# A nanobody against phosphoribosylanthranilate isomerase

The nanobody covered a patch of loops, helices and strand edges on phosphoribosylanthranilate isomerase from Cytophagia, where exposed prolines and aromatic rings lay among polar and charged side chains. All structures and binding effects here were computed, and none was measured.

Target sequence: MPIVLEEIMMLKTRVKVSAIDNLSDARYCAGMGVDWLGFALHNMPLDKYKEIRNWLSGVEVVAELSGVSADQMKEIVQNYAPDWIEVDSRAQLPRLLELDIPKMMRVNIDTDNLPALFATAAPYVNYFLLVADSPDSLLGMEAQIETWAAQYPVILGLELPEEDLEEWVEQSSIQGIGLTAGQEDRPGFRDFTDLMSILEKLETE

Starting nanobody: QLQLVESGGGLVQAGGSMRLSCAASRNADILMMGWHRQAPGKQRELVAKIYRGNGAYADSVKGRFTISRDNTKNTVYLQMNSLKVEDTAVYYCAAELRRGSGSYWGQGTQVTVSS

Folding the sequences together gives this model.
């Protein structure tokens, strides 16, 4: 009587892919064993979202609601029924307690007094998604990031050099990595082909 | 599958102390454990949670409650001091695994604080 256990996973760490906006990318990421798919649901028609959602299994949907008012977040949760919300405002968190939905907080590494932000937001959220405006913001921050990840559940949403990827996954206290599916032509950011390469490196075979 | 078993609830006078325990019934890679409570007619609310030895607390219990974890036993404790009538509730243990989806919940234990 063999039993298939959840710890038989396709990826070496948990992965969140942000900025999903089409079915093809969503299905690819779900098939690779990605844990969370992020959608900017305030910018996506409900019919389009339902069509995409109907083809997904084995993955959780995150409503990426940066810059969205608490009232609009409540409407999105009611109408779209995501599995998670991702927010970027500490001040909104008390108003969101009534939603009874798991939360990620998007936090920029350059935020003033970041230790206080972690400490005061921790009771409200399940994960912190640590991001940066520039791919170079990781330079020289490795020890500081580890200090935060040892104390708080951090998903590292910075673009990591591929040669450093396994070291971060195996040697740090981070609880996952964040990638983006976005169609970006920003210098130093990866396109979807690069995301595919990273996911292949993370496969456990 | 993971089961969580709470113990330690009961009746206590205001100003008193009580300690709750929650044990996991299986070996699991538990990322985070915590306590929630639900008073009659109210929504369930976070009381405290612990991640890698670091506790986070709701404002209503800061300074009075302490969460701790024995990693060798997959057991979490909630030490409740200076109890108030407002602390009366069913207290639920919760856990998240490092891999997989969802949260696991215990059946709850009643804490009643009398004046």
């Amino acid at each position: 009587m063999p039993i298939v256990l959840e710890e038989i996973m396709m990826l070496k760490t948990r992965v969140k892919v942000s900025a999903i906006d089409n079915l093809s990318d969503a299905r690819y990421c779900a098939g690779m064993g990605v844990d969370w798919l992020g959608f900017a649901l305030h910018n996506m028609p409900l019919d389009k979202y339902k069509e995409i959602r109907n083809w997904l299994s084995g993955v959780e949907v995150v409503a990426e609601l940066s810059g969205v008012s608490a009232d609009q977040m409540k409407e999105i949760v009611q109408n779209y029924a995501p599995d998670w919300i991702e927010v970027d405002s500490r001040a909104q968190l008390p108003r969101l307690l009534e939603l009874d939905i798991p939360k990620m907080m998007r936090v920029n590494i350059d935020t003033d007094n970041l230790p206080a932000l972690f400490a005061t937001a921790a009771p409200y959220v399940n994960y912190f998604l640590l991001v940066a405006d520039s791919p170079d913001s990781l330079l020289g921050m490795e020890a500081q990031i580890e200090t935060w990840a040892a104390q708080y559940p951090v998903i590292l949403g910075l673009e990591l050099p591929e040669e450093d990827l396994e070291e971060w996954v195996e040697q740090s206290s981070i609880q996952g990595i964040g990638l983006t599916a976005g169609q970006e032509d920003r210098p130093g950011f990866r396109d979807f082909t690069d995301l595919m390469s990273i996911l292949e490196k993370l496969e456990t075979e | 599958q993971l089961q969580l078993v709470e113990s330690g609830g009961g009746l206590v006078q205001a100003g008193g102390s009580m300690r709750l325990s929650c044990a996991a019934s299986r070996n699991a890679d538990i990322l985070m454990m915590g306590w929630h409570r639900q008073a009659p007619g109210k929504q369930r609310e976070l009381v405290a949670k612990i991640y890698r030895g670091n506790g986070a607390y709701a404002d209503s219990v800061k300074g009075r409650f302490t969460i701790s974890r024995d990693n060798t036993k997959n057991t979490v404790y909630l030490q409740m001091n200076s109890l108030k009538v407002e602390d009366t509730a069913v207290y639920y243990c919760a856990a998240e695994l490092r891999r997989g989806s969802g949260s696991y919940w215990g059946q709850g234990t009643q804490v009643t604080v009398s004046s």

Numbering runs sequentially along each chain rather than by an antibody scheme. Each mutant was made by editing the best design so far.

## The CDR3 edge

The first mutant combined p.Arg98Asn and p.Ser101Met in CDR3. Arg98 had made a backbone hydrogen bond to target Arg14, while Ser101 grazed target Glu60. The predicted effect was weaker binding, and the pair was dropped. Asn98 lay against Arg14 without that bond, a loss that Met101's closer contact with Glu60 perhaps could not repay.

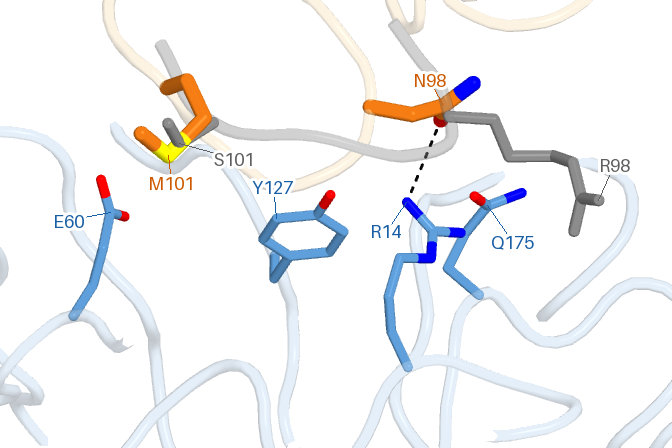
The p.Arg98Asn and p.Ser101Met edits, old side chains gray and new orange, with target Arg14, Glu60, Tyr127 and Gln175 in blue. Dashes in these pictures mark polar contacts in a single prediction; the text follows the consensus of the predictions, so the two can differ.

## The CDR2 face

The p.Arg52Tyr edit replaced an arginine that touched target Ala150 and hydrogen-bonded to target Ser173. It yielded a much looser predicted binder. Tyrosine kept the alanine contact but lost the bond, probably because a rigid ring could not match arginine's flexible reach. A new bond from binder Ser101 to target Glu60 did not compensate.

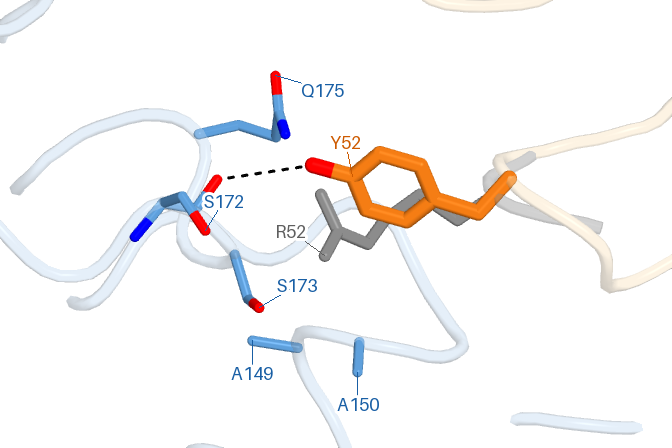
The p.Arg52Tyr edit with target Ala150 and Ser173.

With p.Tyr51Gln went a ring that rested on target Gln151, Tyr152, Pro153 and Gln175 and hydrogen-bonded to the last. Against the starting design, the mutant was predicted to lose heavily on binding. It could not be placed reliably on the target, suggesting that a flexible amide was a poor substitute for a broad aromatic face.

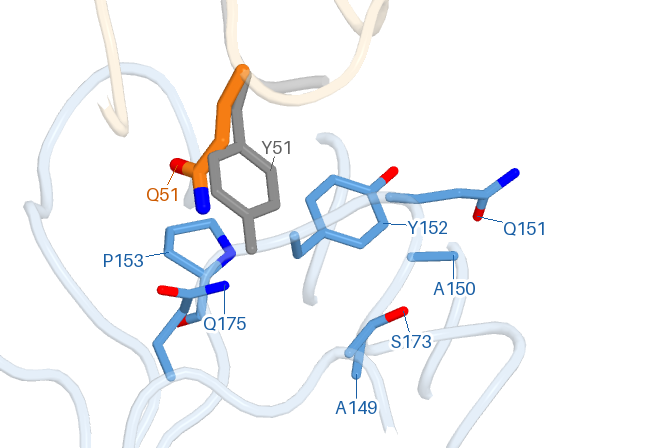
The p.Tyr51Gln edit overlaid on the earlier pose, with target Tyr152, Pro153 and Gln175.

Next, p.Ala56Glu changed a methyl group sitting against target Ala122 and Pro123. The predicted effect was much weaker binding. No dependable pose emerged; I suspect this nonpolar helical spot could not accommodate a long, charged side chain.

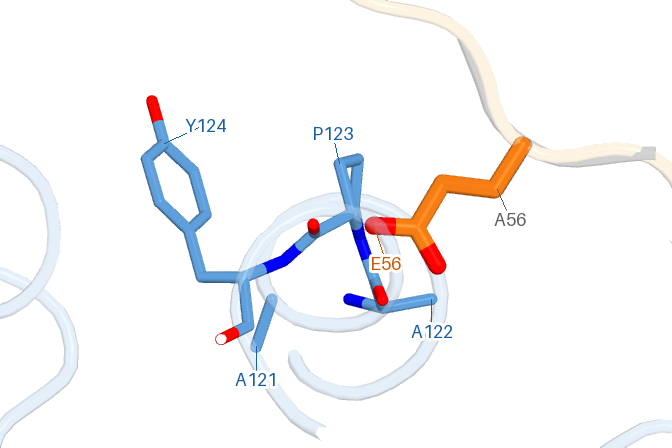
The p.Ala56Glu edit overlaid on the earlier pose, with target Ala122 and Pro123.

The pair p.Tyr51Leu and p.Arg98Leu removed the ring over target Pro153 and the CDR3 arginine beside target Arg14. It yielded a far looser binder in the model. Again the placement was uncertain. Leucine may have been unable to mimic a flat ring, but either edit could have done the damage.

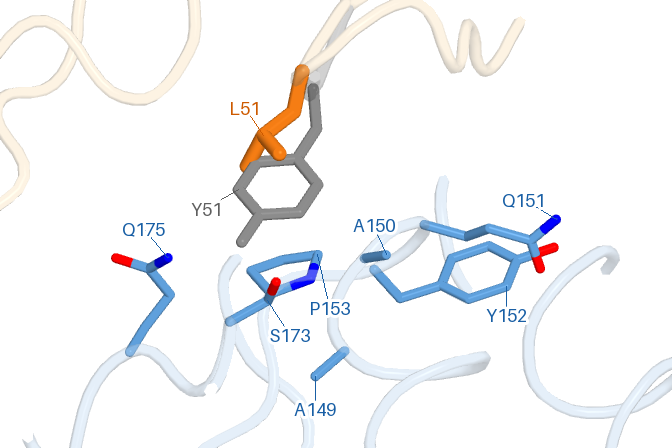
The p.Tyr51Leu edit overlaid on the earlier pose, with target Tyr152, Pro153 and Gln175.

## The rim

In CDR3, p.Ser101His and p.Gly102Tyr enlarged two residues that only brushed target Glu60. Against the starting design, still the best so far, the mutant roughly tied on computed binding and was not kept. His101 leaned on target Glu60 and Trp84, while Tyr102 found no lasting partner, so the added bulk apparently bought little.

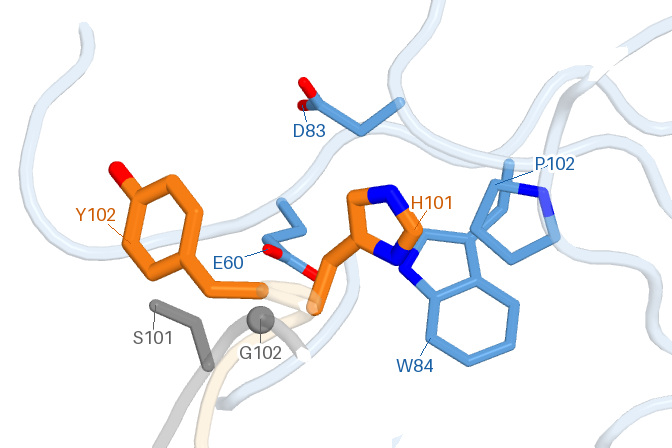
The p.Ser101His and p.Gly102Tyr edits with target Glu60 and Trp84.

The p.Tyr57Trp edit enlarged a CDR2 ring in glancing contact with target Pro123. Predicted binding became neither stronger nor weaker, and tyrosine stayed. Tryptophan only skimmed the same proline, presumably sitting too far out to use its extra surface.

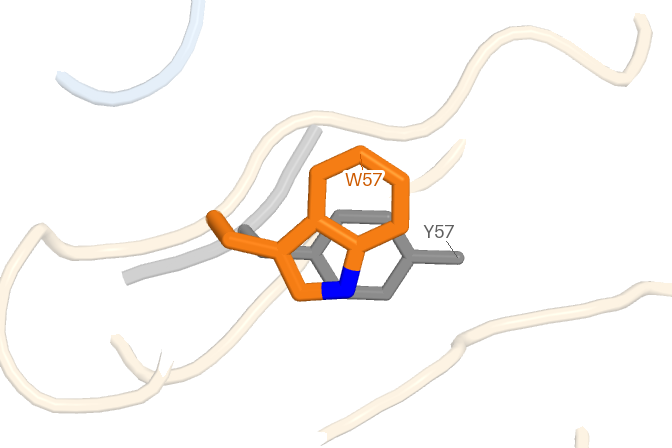
The p.Tyr57Trp edit, with no target residue close enough to be drawn.

## Where the CDRs meet

The next mutant joined p.Tyr51Phe, removing the hydroxyl near target Gln175, with p.Gly100Ile, at a CDR3 position without a steady contact. It yielded a tighter predicted binder, and both edits were carried forward. Phe51 kept the ring's contacts without the hydrogen bond, implying that the ring was what mattered there. Ile100 merely grazed target Glu60 and Trp84, but neighbouring Ser101 gained a hydrogen bond to the former and contact with the latter. Binder Arg98 lost its backbone bond to target Arg14. CDR3 may have settled differently, although neither edit could be credited alone.

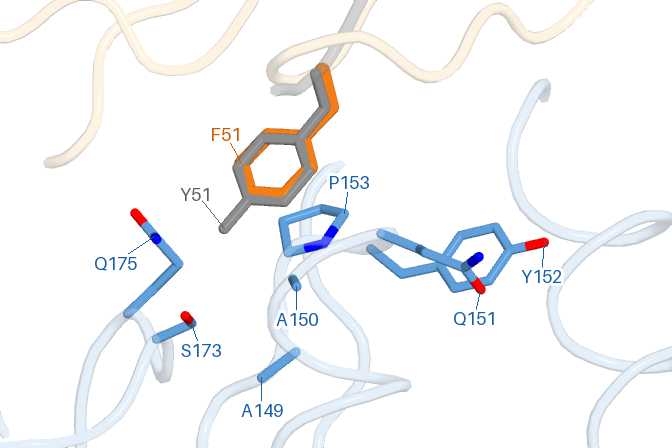
The p.Tyr51Phe edit with target Gln151, Tyr152, Pro153 and Gln175.

Then p.Leu31Phe enlarged a CDR1 residue lying against target Tyr127 and Gln175, while p.Ile100Leu reshaped the side chain near target Glu60 and Trp84. Against the best design so far, the pair was predicted to lose by a wide margin. Phe31 added contact with target Pro153, and Leu100 brushed only Glu60. Binder Arg98's backbone bond switched from target Tyr127 back to Arg14, and binder Met32 and Ser101 left target Asn126 and Asp83, respectively. The bigger ring may have displaced its neighbours.

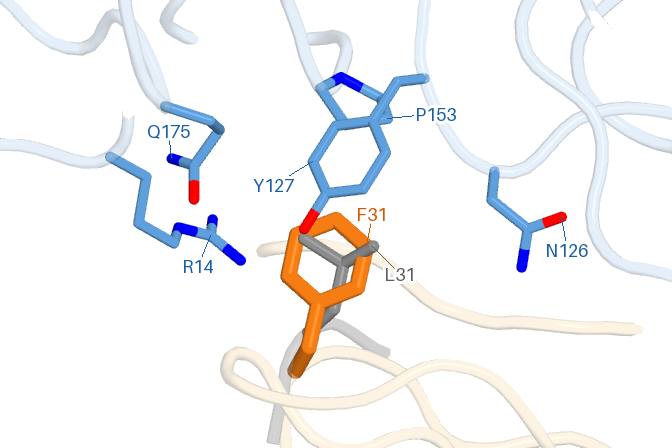
The p.Leu31Phe edit with target Tyr127, Pro153 and Gln175.

In CDR3, p.Glu96Thr came with p.Arg98Asn. Glu96 had hydrogen-bonded to target Asn126. Arg98 now lay against target Arg14 despite their like charges, with a backbone bond to target Tyr127 and a hydrogen bond to target Gln175. The computed effect of the pair was weaker binding. Thr96 scarcely reached Asn126, and Asn98 bonded to Arg14 but gave up the other partners, perhaps being too short to span them.

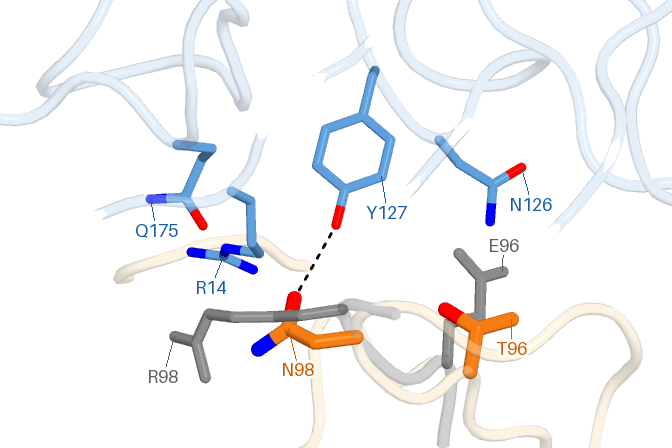
The p.Arg98Asn and p.Glu96Thr edits with target Arg14, Asn126, Tyr127 and Gln175.

The pair p.Arg98Tyr and p.Ile100His replaced that same arginine and the isoleucine skimming target Glu60 and Trp84. It yielded a much looser modelled binder. Tyr98 retained only the contact with target Arg14, and His100 had no stable partner. Losing the arginine's hydrogen bonds was a plausible cause, though this mutant did not separate the edits.

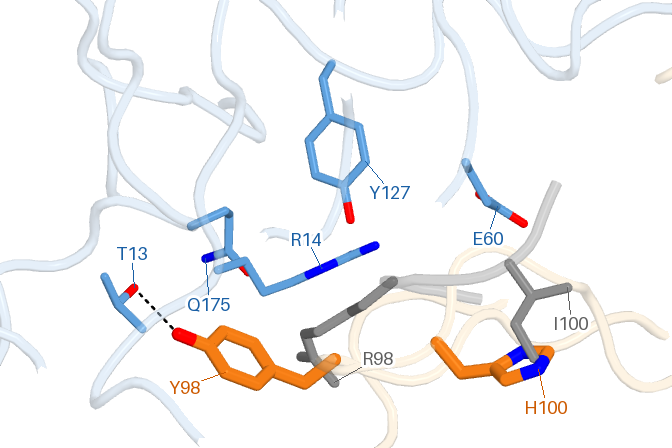
The p.Arg98Tyr and p.Ile100His edits with target Arg14, Glu60, Tyr127 and Gln175.

Together, p.Leu31Ile and p.Phe51Leu altered two residues flanking target Gln175, one on target Tyr127 and the other on the target's Gln151 to Pro153 stretch. Against the best design so far, they lost badly on predicted binding. There was no trustworthy pose to inspect. The result fitted a need for an aromatic ring at 51, though isoleucine's different branching may also have hurt.

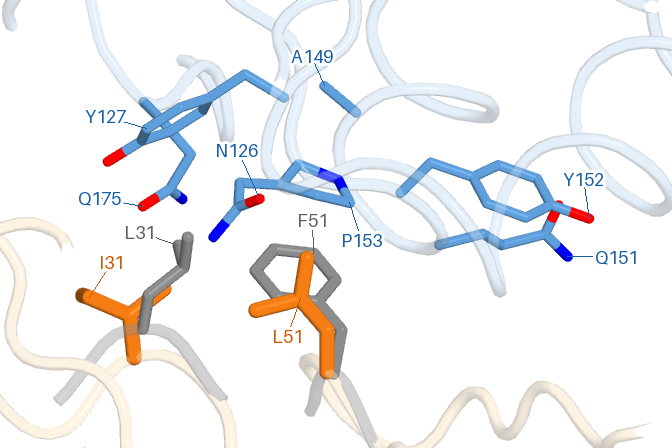
The p.Phe51Leu and p.Leu31Ile edits overlaid on the earlier pose, with target Tyr127, Pro153 and Gln175.

## Along CDR3

The p.Glu96Gln edit neutralized the side chain bonded to target Asn126. Its predicted effect was weaker binding. Glutamine still made that hydrogen bond, so the contacts did not explain the loss.

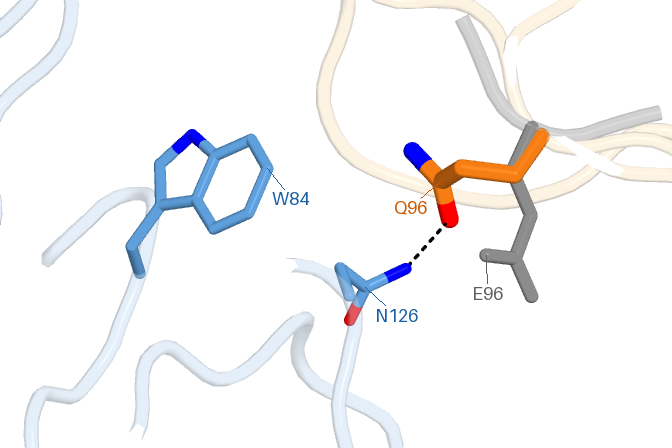
The p.Glu96Gln edit with target Trp84 and Asn126.

The p.Glu96Ser edit shortened the same partner of target Asn126. It yielded a tighter predicted binder and was carried forward. Ser96 hardly touched the asparagine, so the bond seemed dispensable. Given the glutamine result, losing the charge was not explanation enough; a small side chain may have eased crowding, though the contacts did not show this.

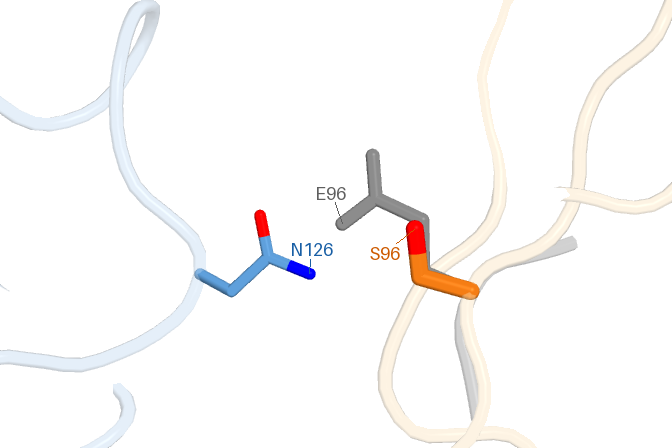
The p.Glu96Ser edit with target Asn126.

In that design Ile100 rested against target Glu60, and p.Ile100Ser made it small and polar. Against the best design so far, the mutant was predicted roughly to tie, and isoleucine stayed. Ser100 only brushed target Glu60 and Trp84, suggesting that hydrophobic bulk here contributed little.

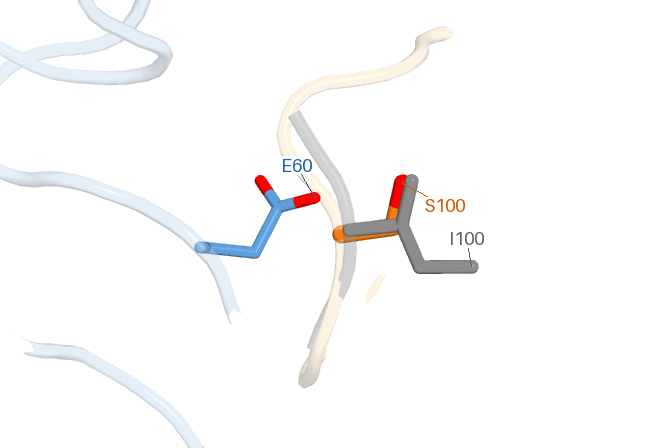
The p.Ile100Ser edit with target Glu60.

On its own, p.Arg98Tyr replaced the arginine spanning target Arg14, Tyr127 and Gln175. The predicted effect was far weaker binding. Tyr98 kept the Arg14 contact and the backbone bond to Tyr127, but both it and binder Leu31 lost Gln175. New bonds from binder Arg52 to the backbone of target Ser173, and from binder Ser96 to target Asn126, did not compensate. Engaging Gln175 apparently mattered more than relieving the like charges.

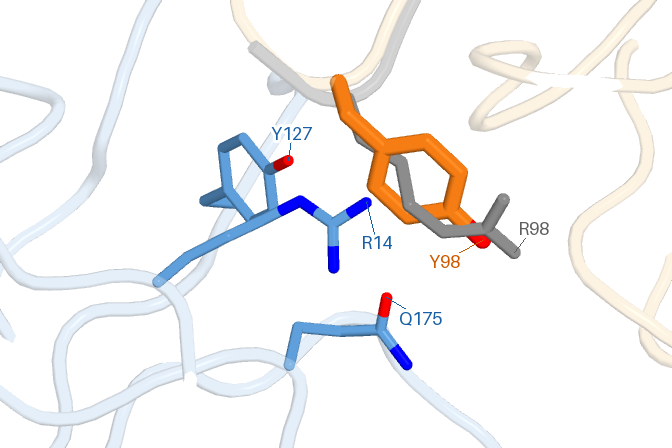
The p.Arg98Tyr edit with target Arg14, Tyr127 and Gln175.

## The whole interface

The best design overall carried p.Tyr51Phe, p.Glu96Ser and p.Gly100Ile. It was predicted to bind far better than the starting nanobody, with a confidently modelled interface.

Final nanobody: QLQLVESGGGLVQAGGSMRLSCAASRNADILMMGWHRQAPGKQRELVAKIFRGNGAYADSVKGRFTISRDNTKNTVYLQMNSLKVEDTAVYYCAASLRRISGSYWGQGTQVTVSS

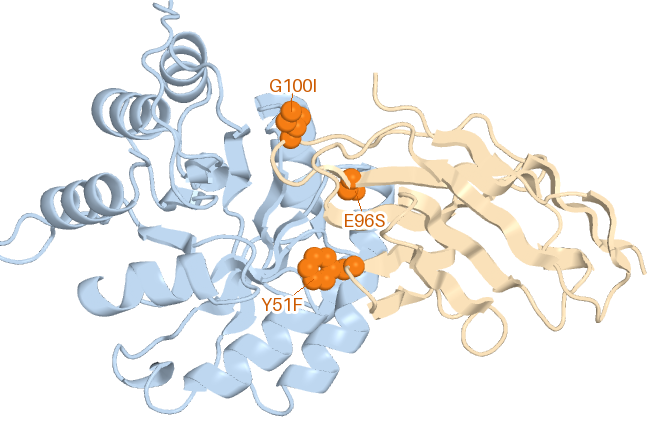
The final complex, target pale blue and binder pale orange, with side chains that differ from the start as orange spheres.

The predictions favored a binder that surrounded target Gln175 with leucine at 31, an aromatic ring at 51 and arginine at 98. The ring, lying over target Gln151 to Pro153, needed no hydroxyl. They also favored arginine over tyrosine at 52, serine over glutamate or glutamine at 96, and a small alanine at 56 against target Ala122 and Pro123.

Around these, binder Lys49 and Asn54 bonded to the target's backbone and binder Arg99 formed a salt bridge with target Asp35, although none was varied. Binder Ser101 hydrogen-bonded to target Glu60. Positions 57 and 100 to 102 accepted some substitutions without predicted gain.

The models argued against a long acidic side chain at 56 and against every mutant that removed the ring at 51 or replaced Arg98 or Leu31, though that leucine was only ever changed alongside another residue.